A lysine on an edge strand of thioredoxin from Nonlabens was the landmark of this site, offering a nanobody both a charged tip and an accessible backbone. All structures and outcomes here were computed, and none was tested by experiment.

Target sequence: MSKFGELINTEKPVLLSFFTEWNEESQSMQDILKNVAATLGDQAKVIKINVDKNVELSNALRIKTLPTFILYKSGEMMWRQSGIQDGNALVTLLQQYS

Starting nanobody: EVQLVESGGGLVQPGGSLRLSCAASGVTGDVNEYGWFRQAPGKGREFVATHQVSRYGGRTNYADSVKGRFTISRDNAGNSVYLQMNSLRAEDTAVYYCLFEIEIDDFAEVFDLYWGQGTQVTVSS

Structure prediction before any mutation:
Amino acid sequence: MSKFGELINTEKPVLLSFFTEWNEESQSMQDILKNVAATLGDQAKVIKINVDKNVELSNALRIKTLPTFILYKSGEMMWRQSGIQDGNALVTLLQQYS
Amino acid sequence: EVQLVESGGGLVQPGGSLRLSCAASGVTGDVNEYGWFRQAPGKGREFVATHQVSRYGGRTNYADSVKGRFTISRDNAGNSVYLQMNSLRAEDTAVYYCLFEIEIDDFAEVFDLYWGQGTQVTVSS
């Protein structure tokens, strides 16, 4: 199992957030994601991925615009969206898969 | 397993001071960022203070409502983070949560976020 496969192959939902340091929209999500993680506690994992440092993974997942979010559960992609997301909507989404 | 334990909360009069501590254990990756959020009754969780480690940018940020009164710091070993809170006001009453953002081993800038259970700060006369 690949290192990425190990990261996403959990019973808890895992929300991946793709960002760069220079992209304003992905940076604006940083505080919102901290709140999402804090609200969910141990019900879910929120993981941030710097696209510029993970080019092969980002290309394999076809990350084209930022921010991009992908929800995995048990190694399966359950949901994917690009662009700014509402924090409450992300909490509701992750609770559905908890 | 990473564990974060806050301490130092309590009841304090307006104008008083408290020092919150957050002890981290089980940290195996490089710390990218650490800080404090708080949640007042009936409100969402709000940003208080964060520090991005210099390798990743080196910035310290404070919420406008606490700027000049609160100071974030870290011990030399990097396993404890502090929030010095001076000139406390009733509106500072909240549960305070520490956070650590830590690079996952074997990845470059893939970060996992860890929160503590929170410590209650009550500012009341």

Numbering is sequential along each chain, not by an antibody scheme. The binder's CDR3 ran alongside that lysine, target Lys48, while its framework rested on the helix carrying target Lys34, Ala37 and Ala38. Each mutant was compared with the parent sequence, meaning the best design so far. All substitutions are in the binder.

## Mutant 1

E33N+E101Y+F111L sent computed binding sharply down, leaving no reliable pose. Binder Glu33 and Glu101 had formed salt bridges with target Lys34 and Lys48, and binder Phe111 had packed against target Phe19 and Lys48. Removing both charges and the ring may have cost too much at once.

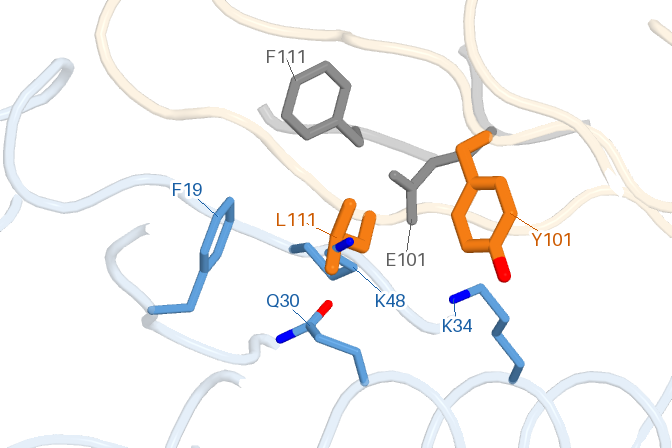
F111L and E101Y laid onto the parent's pose near target Phe19, Lys34 and Lys48, with old side chains gray, new ones orange and target residues blue. Only one of the repeated predictions is pictured each time, with dashes for its possible hydrogen bonds; the description keeps to bonds found in a majority of the models.

## Mutant 2

D30R+F107L made a better predicted binder and became the parent sequence. Binder position 30, in CDR1, had no lasting target contact as either residue. Leu107 still touched target Lys3 but no longer Leu7. Binder Asp106 lost its salt bridge to Lys3, while Asp112 gained packing against target Ile47. These shifts did not clearly explain the gain.

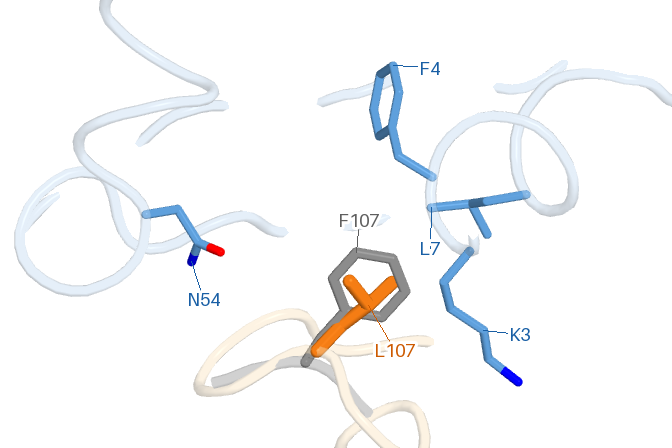
F107L beside target Lys3, Phe4 and Leu7.

## Mutant 3

With Q52N+D105E, computed binding held level, and the parent sequence stayed. Both substitutions were conservative: binder position 52 in CDR2 remained out of steady contact, and position 105 still only grazed target Lys3. Binder Leu113 gained packing against target Ala37 and Val46, without evident benefit.

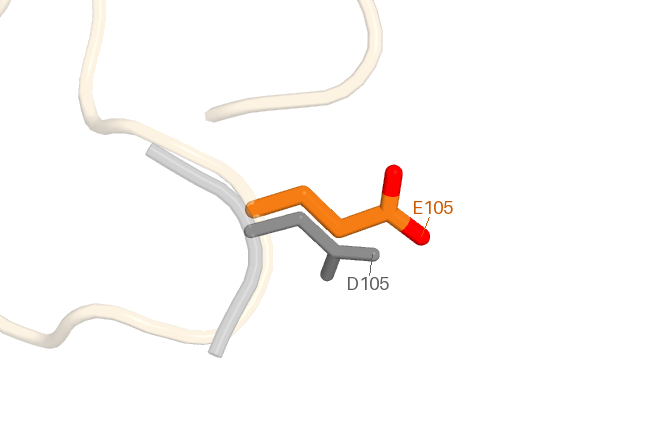
D105E, with no target residue near enough to draw.

## Mutant 4

E33F+V110L+Y114D gave a far poorer predicted binder that found no dependable pose. Binder Glu33 could no longer pair with target Lys34, and a larger leucine replaced Val110, which had rested on target Ile49. Binder Tyr114 had made no regular contact. Crowding at 110 was one possible cause.

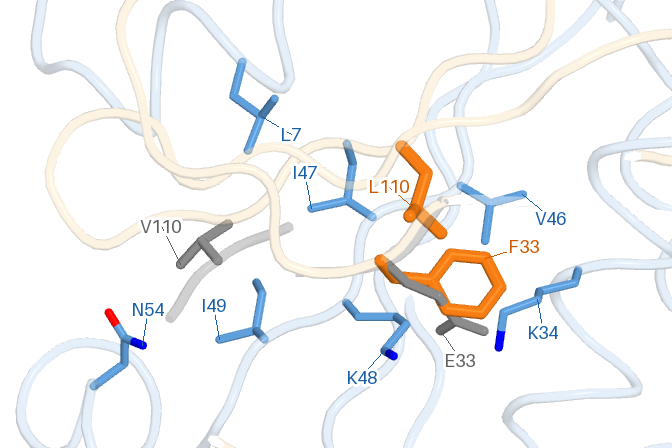
V110L and E33F laid onto the parent's pose near target Lys34, Ile47 and Ile49.

## Mutant 5

Computed binding fell steeply with E33Y+E101D+V110F, and placement on the target became uncertain. Aspartate kept the charge of binder Glu101 but had less reach toward target Lys48. Tyrosine removed the charge facing target Lys34, and phenylalanine added bulk where valine had met target Ile49.

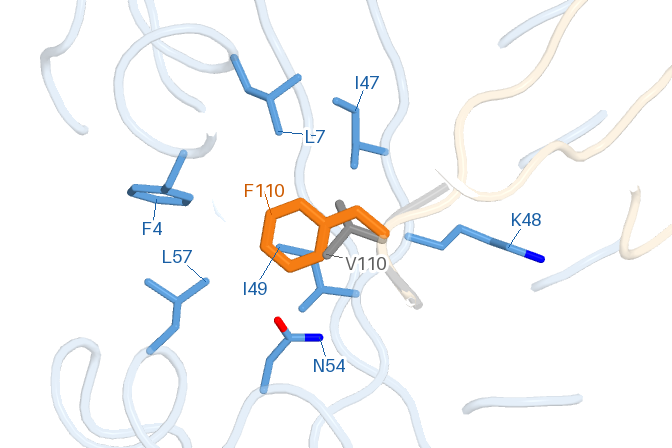
V110F among target Leu7, Ile47, Ile49 and Leu57.

## Mutant 6

I104P+F111S was a much poorer predicted binder, with no trustworthy pose. Binder Ile104 had covered target Leu7, and Phe111 had covered target Phe19 and the stem of Lys48. Both replacements offered less nonpolar surface, and proline may also have distorted CDR3.

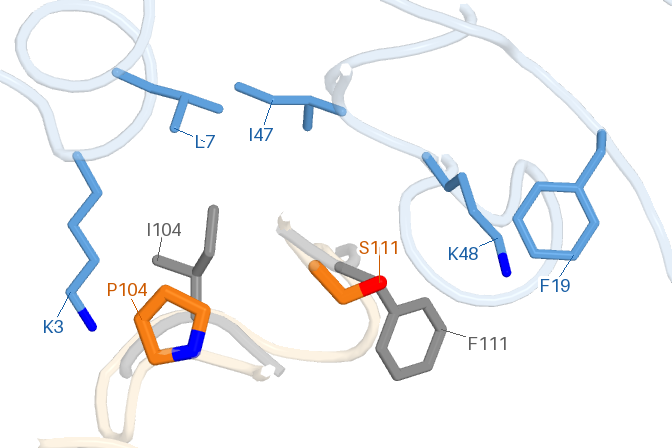
F111S and I104P near target Leu7, Phe19 and Lys48.

## Mutant 7

Q52N+S54N+L113N raised computed binding and was carried forward. Binder Leu113 had only brushed the target, whereas Asn113 hydrogen-bonded to target Lys34 and the backbone of Val46. An amide plausibly suited these polar partners better. Neither CDR2 substitution made steady contact, although binder Arg55 gained a salt bridge to target Glu21. Binder Glu101 added one to Lys34, against which Glu33 stopped packing. The credit could not be divided among the substitutions.

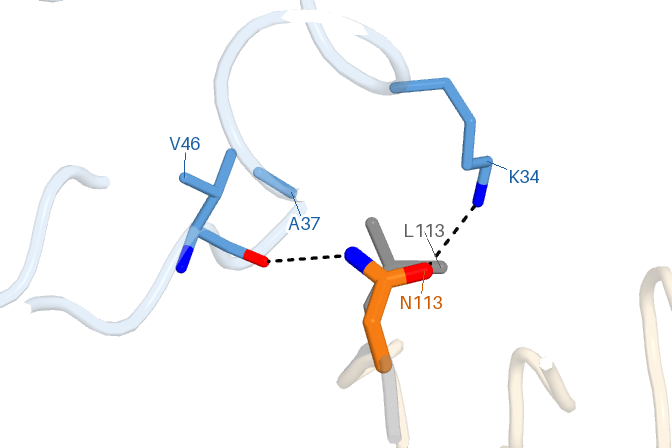
L113N beside target Lys34, Ala37 and Val46.

## Mutant 8

Computed binding went down with L99N+E109S. In CDR3, binder position 99 traded packing against target Lys34 for a hydrogen bond. Ser109 kept its backbone pairing with target Asn50 and escaped the like charge of target Glu21, but lost glutamate's additional hydrogen bond to Asn50. Binder Arg55 also let go of Glu21. The losses apparently outweighed any relief from repulsion.

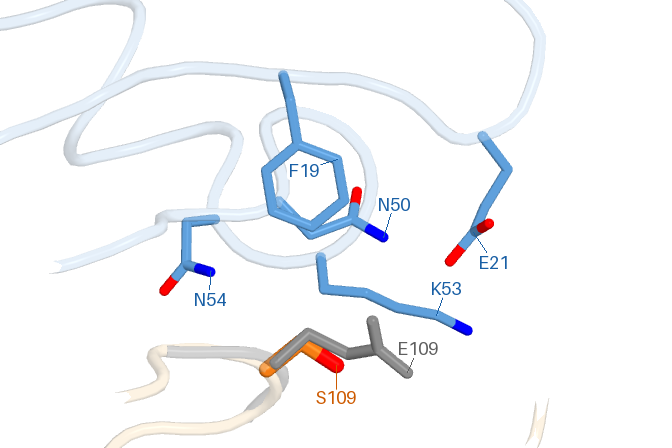
E109S near target Glu21, Asn50 and Lys53.

## Mutant 9

L99E+E101Y+F111P lowered computed binding greatly, and no convincing pose emerged. Binder Leu99 had packed against target Lys34, and Glu101 had bridged Lys34 and Lys48. Proline lacks a backbone NH, so it probably disturbed the main-chain pairing of binder Phe111 with Lys48, besides removing the ring from target Phe19.

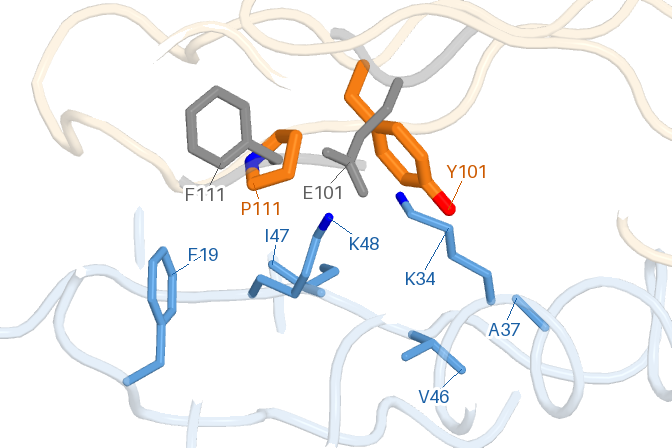
E101Y and F111P near target Phe19, Lys34 and Lys48.

## Mutant 10

A far poorer predicted binder came from D105W+V110T+F111M. Binder Trp105 hardly reached target Lys3, and Thr110 still met target Ile49, though with a hydroxyl in place of a methyl. Met111 kept the backbone bond to target Lys48 and packed against it, but left Phe19. The bridge from binder Arg55 to target Glu21 also disappeared. Weaker nonpolar packing along the strand was a plausible cause.

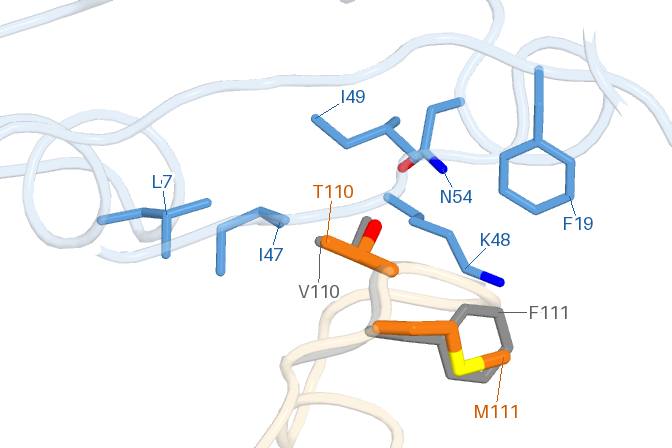
V110T and F111M near target Phe19, Lys48 and Ile49.

## Mutant 11

L107Y+E109D left computed binding about unchanged and was not kept. Binder Tyr107 added hydrogen bonds to the backbone of target Lys3 and Phe4, and Asp109 added a salt bridge to target Lys53. Meanwhile binder Ile104 moved from target Leu7 to Ile47, and binder Arg55 lost target Glu21. Gains and losses may have cancelled.

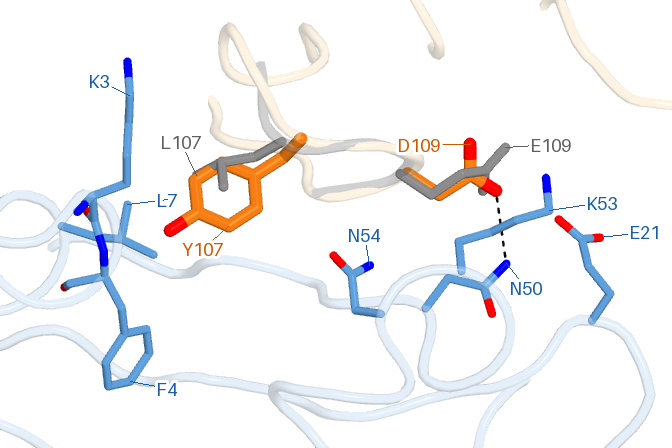
E109D and L107Y near target Lys3, Phe4, Asn50 and Lys53.

## Mutant 12

After L107P+N113P, computed binding was far lower and the pose was unresolved. Binder Leu107 had leaned on target Lys3, and Asn113 had hydrogen-bonded to target Lys34 and Val46. Proline could not supply that amide, and the added rigidity may have bent CDR3 away from the strand.

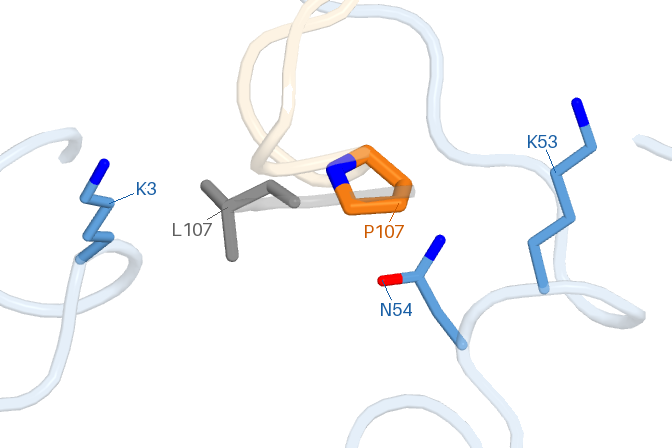
L107P near target Lys3, Lys53 and Asn54.

## Mutant 13

I104W+L107D produced a much poorer predicted binder. Binder Trp104 reached target Lys3 as well as Leu7, but Asp107 fell out of contact. Farther away, binder Glu101 lost target Lys34, and Asn113 lost its hydrogen bonds. A new salt bridge from binder Asp105 to Lys3 did not compensate, suggesting that the loop had shifted unfavorably.

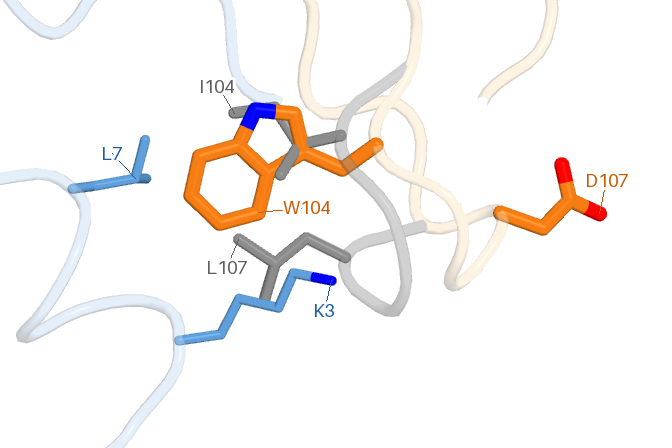
I104W and L107D beside target Lys3 and Leu7.

## Mutant 14

Computed binding went up with E33G+A108E, which became the parent sequence. Binder Glu108 kept the backbone hydrogen bond to target Asn54 and added packing against Lys53. Gly33 gave up the salt bridge to target Lys34, and the links from binder Asn113 to Lys34 and binder Arg55 to target Glu21 also went. However, binder Thr50 and Asn52 now hydrogen-bonded to target Asp31, with Asn52 also touching Gln30. Removing the side chain at 33 may have let CDR2 approach the helix, though neither substitution was tried alone.

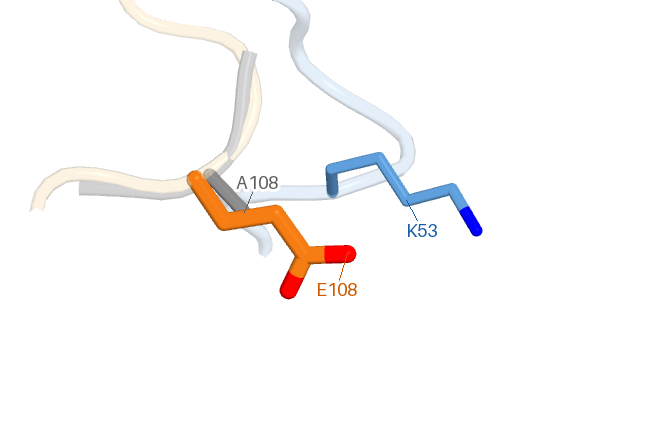
A108E beside target Lys53.

## Mutant 15

N52K+L107Q drove computed binding far down. Binder Asn52 had hydrogen-bonded to target Asp31 and Lys34, and lysine lost these bonds while placing a positive charge near target Lys48, probably a repulsive pairing. Binder Thr50 also lost Asp31, although Arg59 gained a salt bridge to it. Gln107 still touched target Lys3.

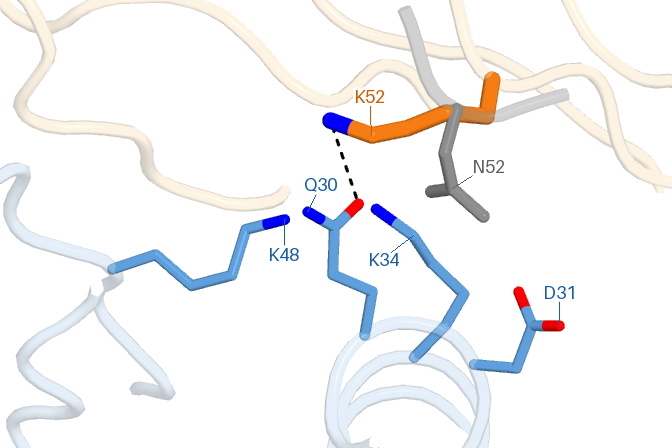
N52K near target Gln30, Asp31, Lys34 and Lys48.

## Mutant 16

The T50Y+E101V+F111T mutant was a far poorer predicted binder. Binder Tyr50 packed against target Lys34 instead of bonding to Asp31, and Asn52 lost its contacts. Val101 made neither of glutamate's salt bridges. Thr111 kept the backbone bond to target Lys48 but no longer covered Phe19. Any of these losses could have contributed.

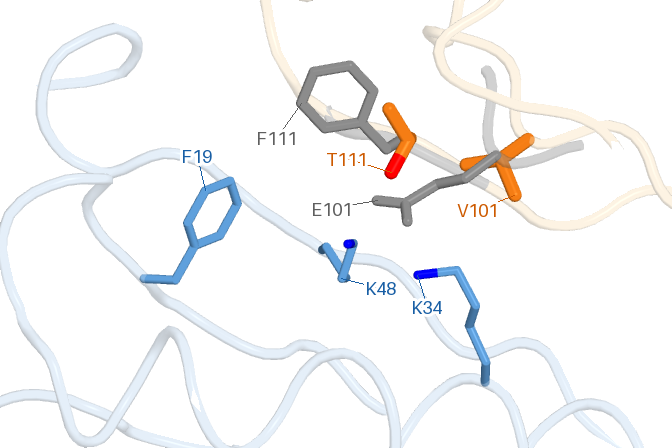
F111T and E101V near target Phe19, Lys34 and Lys48.

## Mutant 17

With N52P+F111A, computed binding dropped a long way. Binder Pro52 made none of asparagine's contacts with target Gln30, Asp31 and Lys34. Ala111 retained its main-chain bond to target Lys48 but could not reach Phe19, again suggesting that backbone pairing was insufficient without the surrounding side-chain contacts.

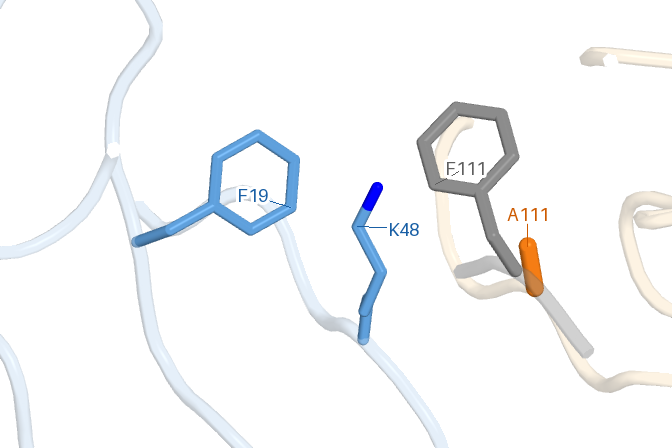
F111A beside target Phe19 and Lys48.

## What the predictions favored

Mutant 14 was the best overall, a far better predicted binder than the start, with a confidently modelled interface. It carried D30R+E33G+Q52N+S54N+F107L+A108E+L113N.

Final sequence: EVQLVESGGGLVQPGGSLRLSCAASGVTGRVNGYGWFRQAPGKGREFVATHNVNRYGGRTNYADSVKGRFTISRDNAGNSVYLQMNSLRAEDTAVYYCLFEIEIDDLEEVFDNYWGQGTQVTVSS

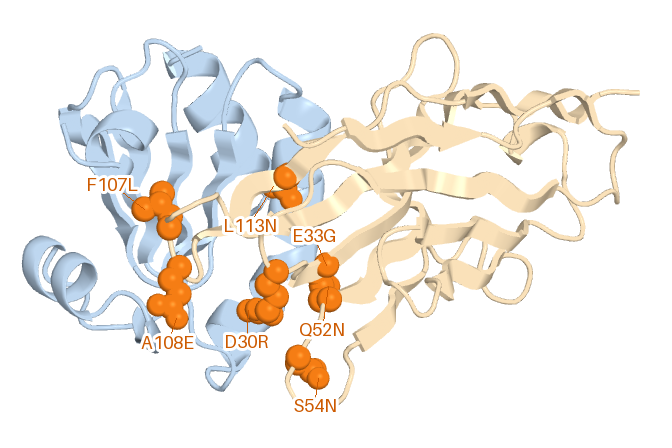
The final complex, with the target pale blue, the binder pale orange and the side chains that differ from the start as orange spheres.

The predictions favored a CDR3 paired with the target's strand, through the backbones of binder 109 and 111 to target Asn50 and Lys48. Nonpolar side chains lined this stretch: binder Phe111 on target Phe19, Val110 on Ile49 and Ile104 on Leu7. Binder Phe37 and Trp115 covered the helix around target Ala38.

The target's lysines were best met by acids, with binder Glu101 between Lys34 and Lys48 and Asp112 at Lys45. Short polar side chains at binder 50 and 52 suited target Asp31, and an amide at 113 suited the backbone of Val46. The best design also had glycine at 33, leucine at 99 and 107, and glutamate at 108 and 109.

Every mutant that replaced binder Glu101, Ile104, Val110 or Phe111 was a far poorer predicted binder, although each carried other substitutions too. With that caveat, the predictions favored keeping those residues and avoiding proline in the contacting loops, aromatic bulk at binder 33 and positive charge near target Lys48.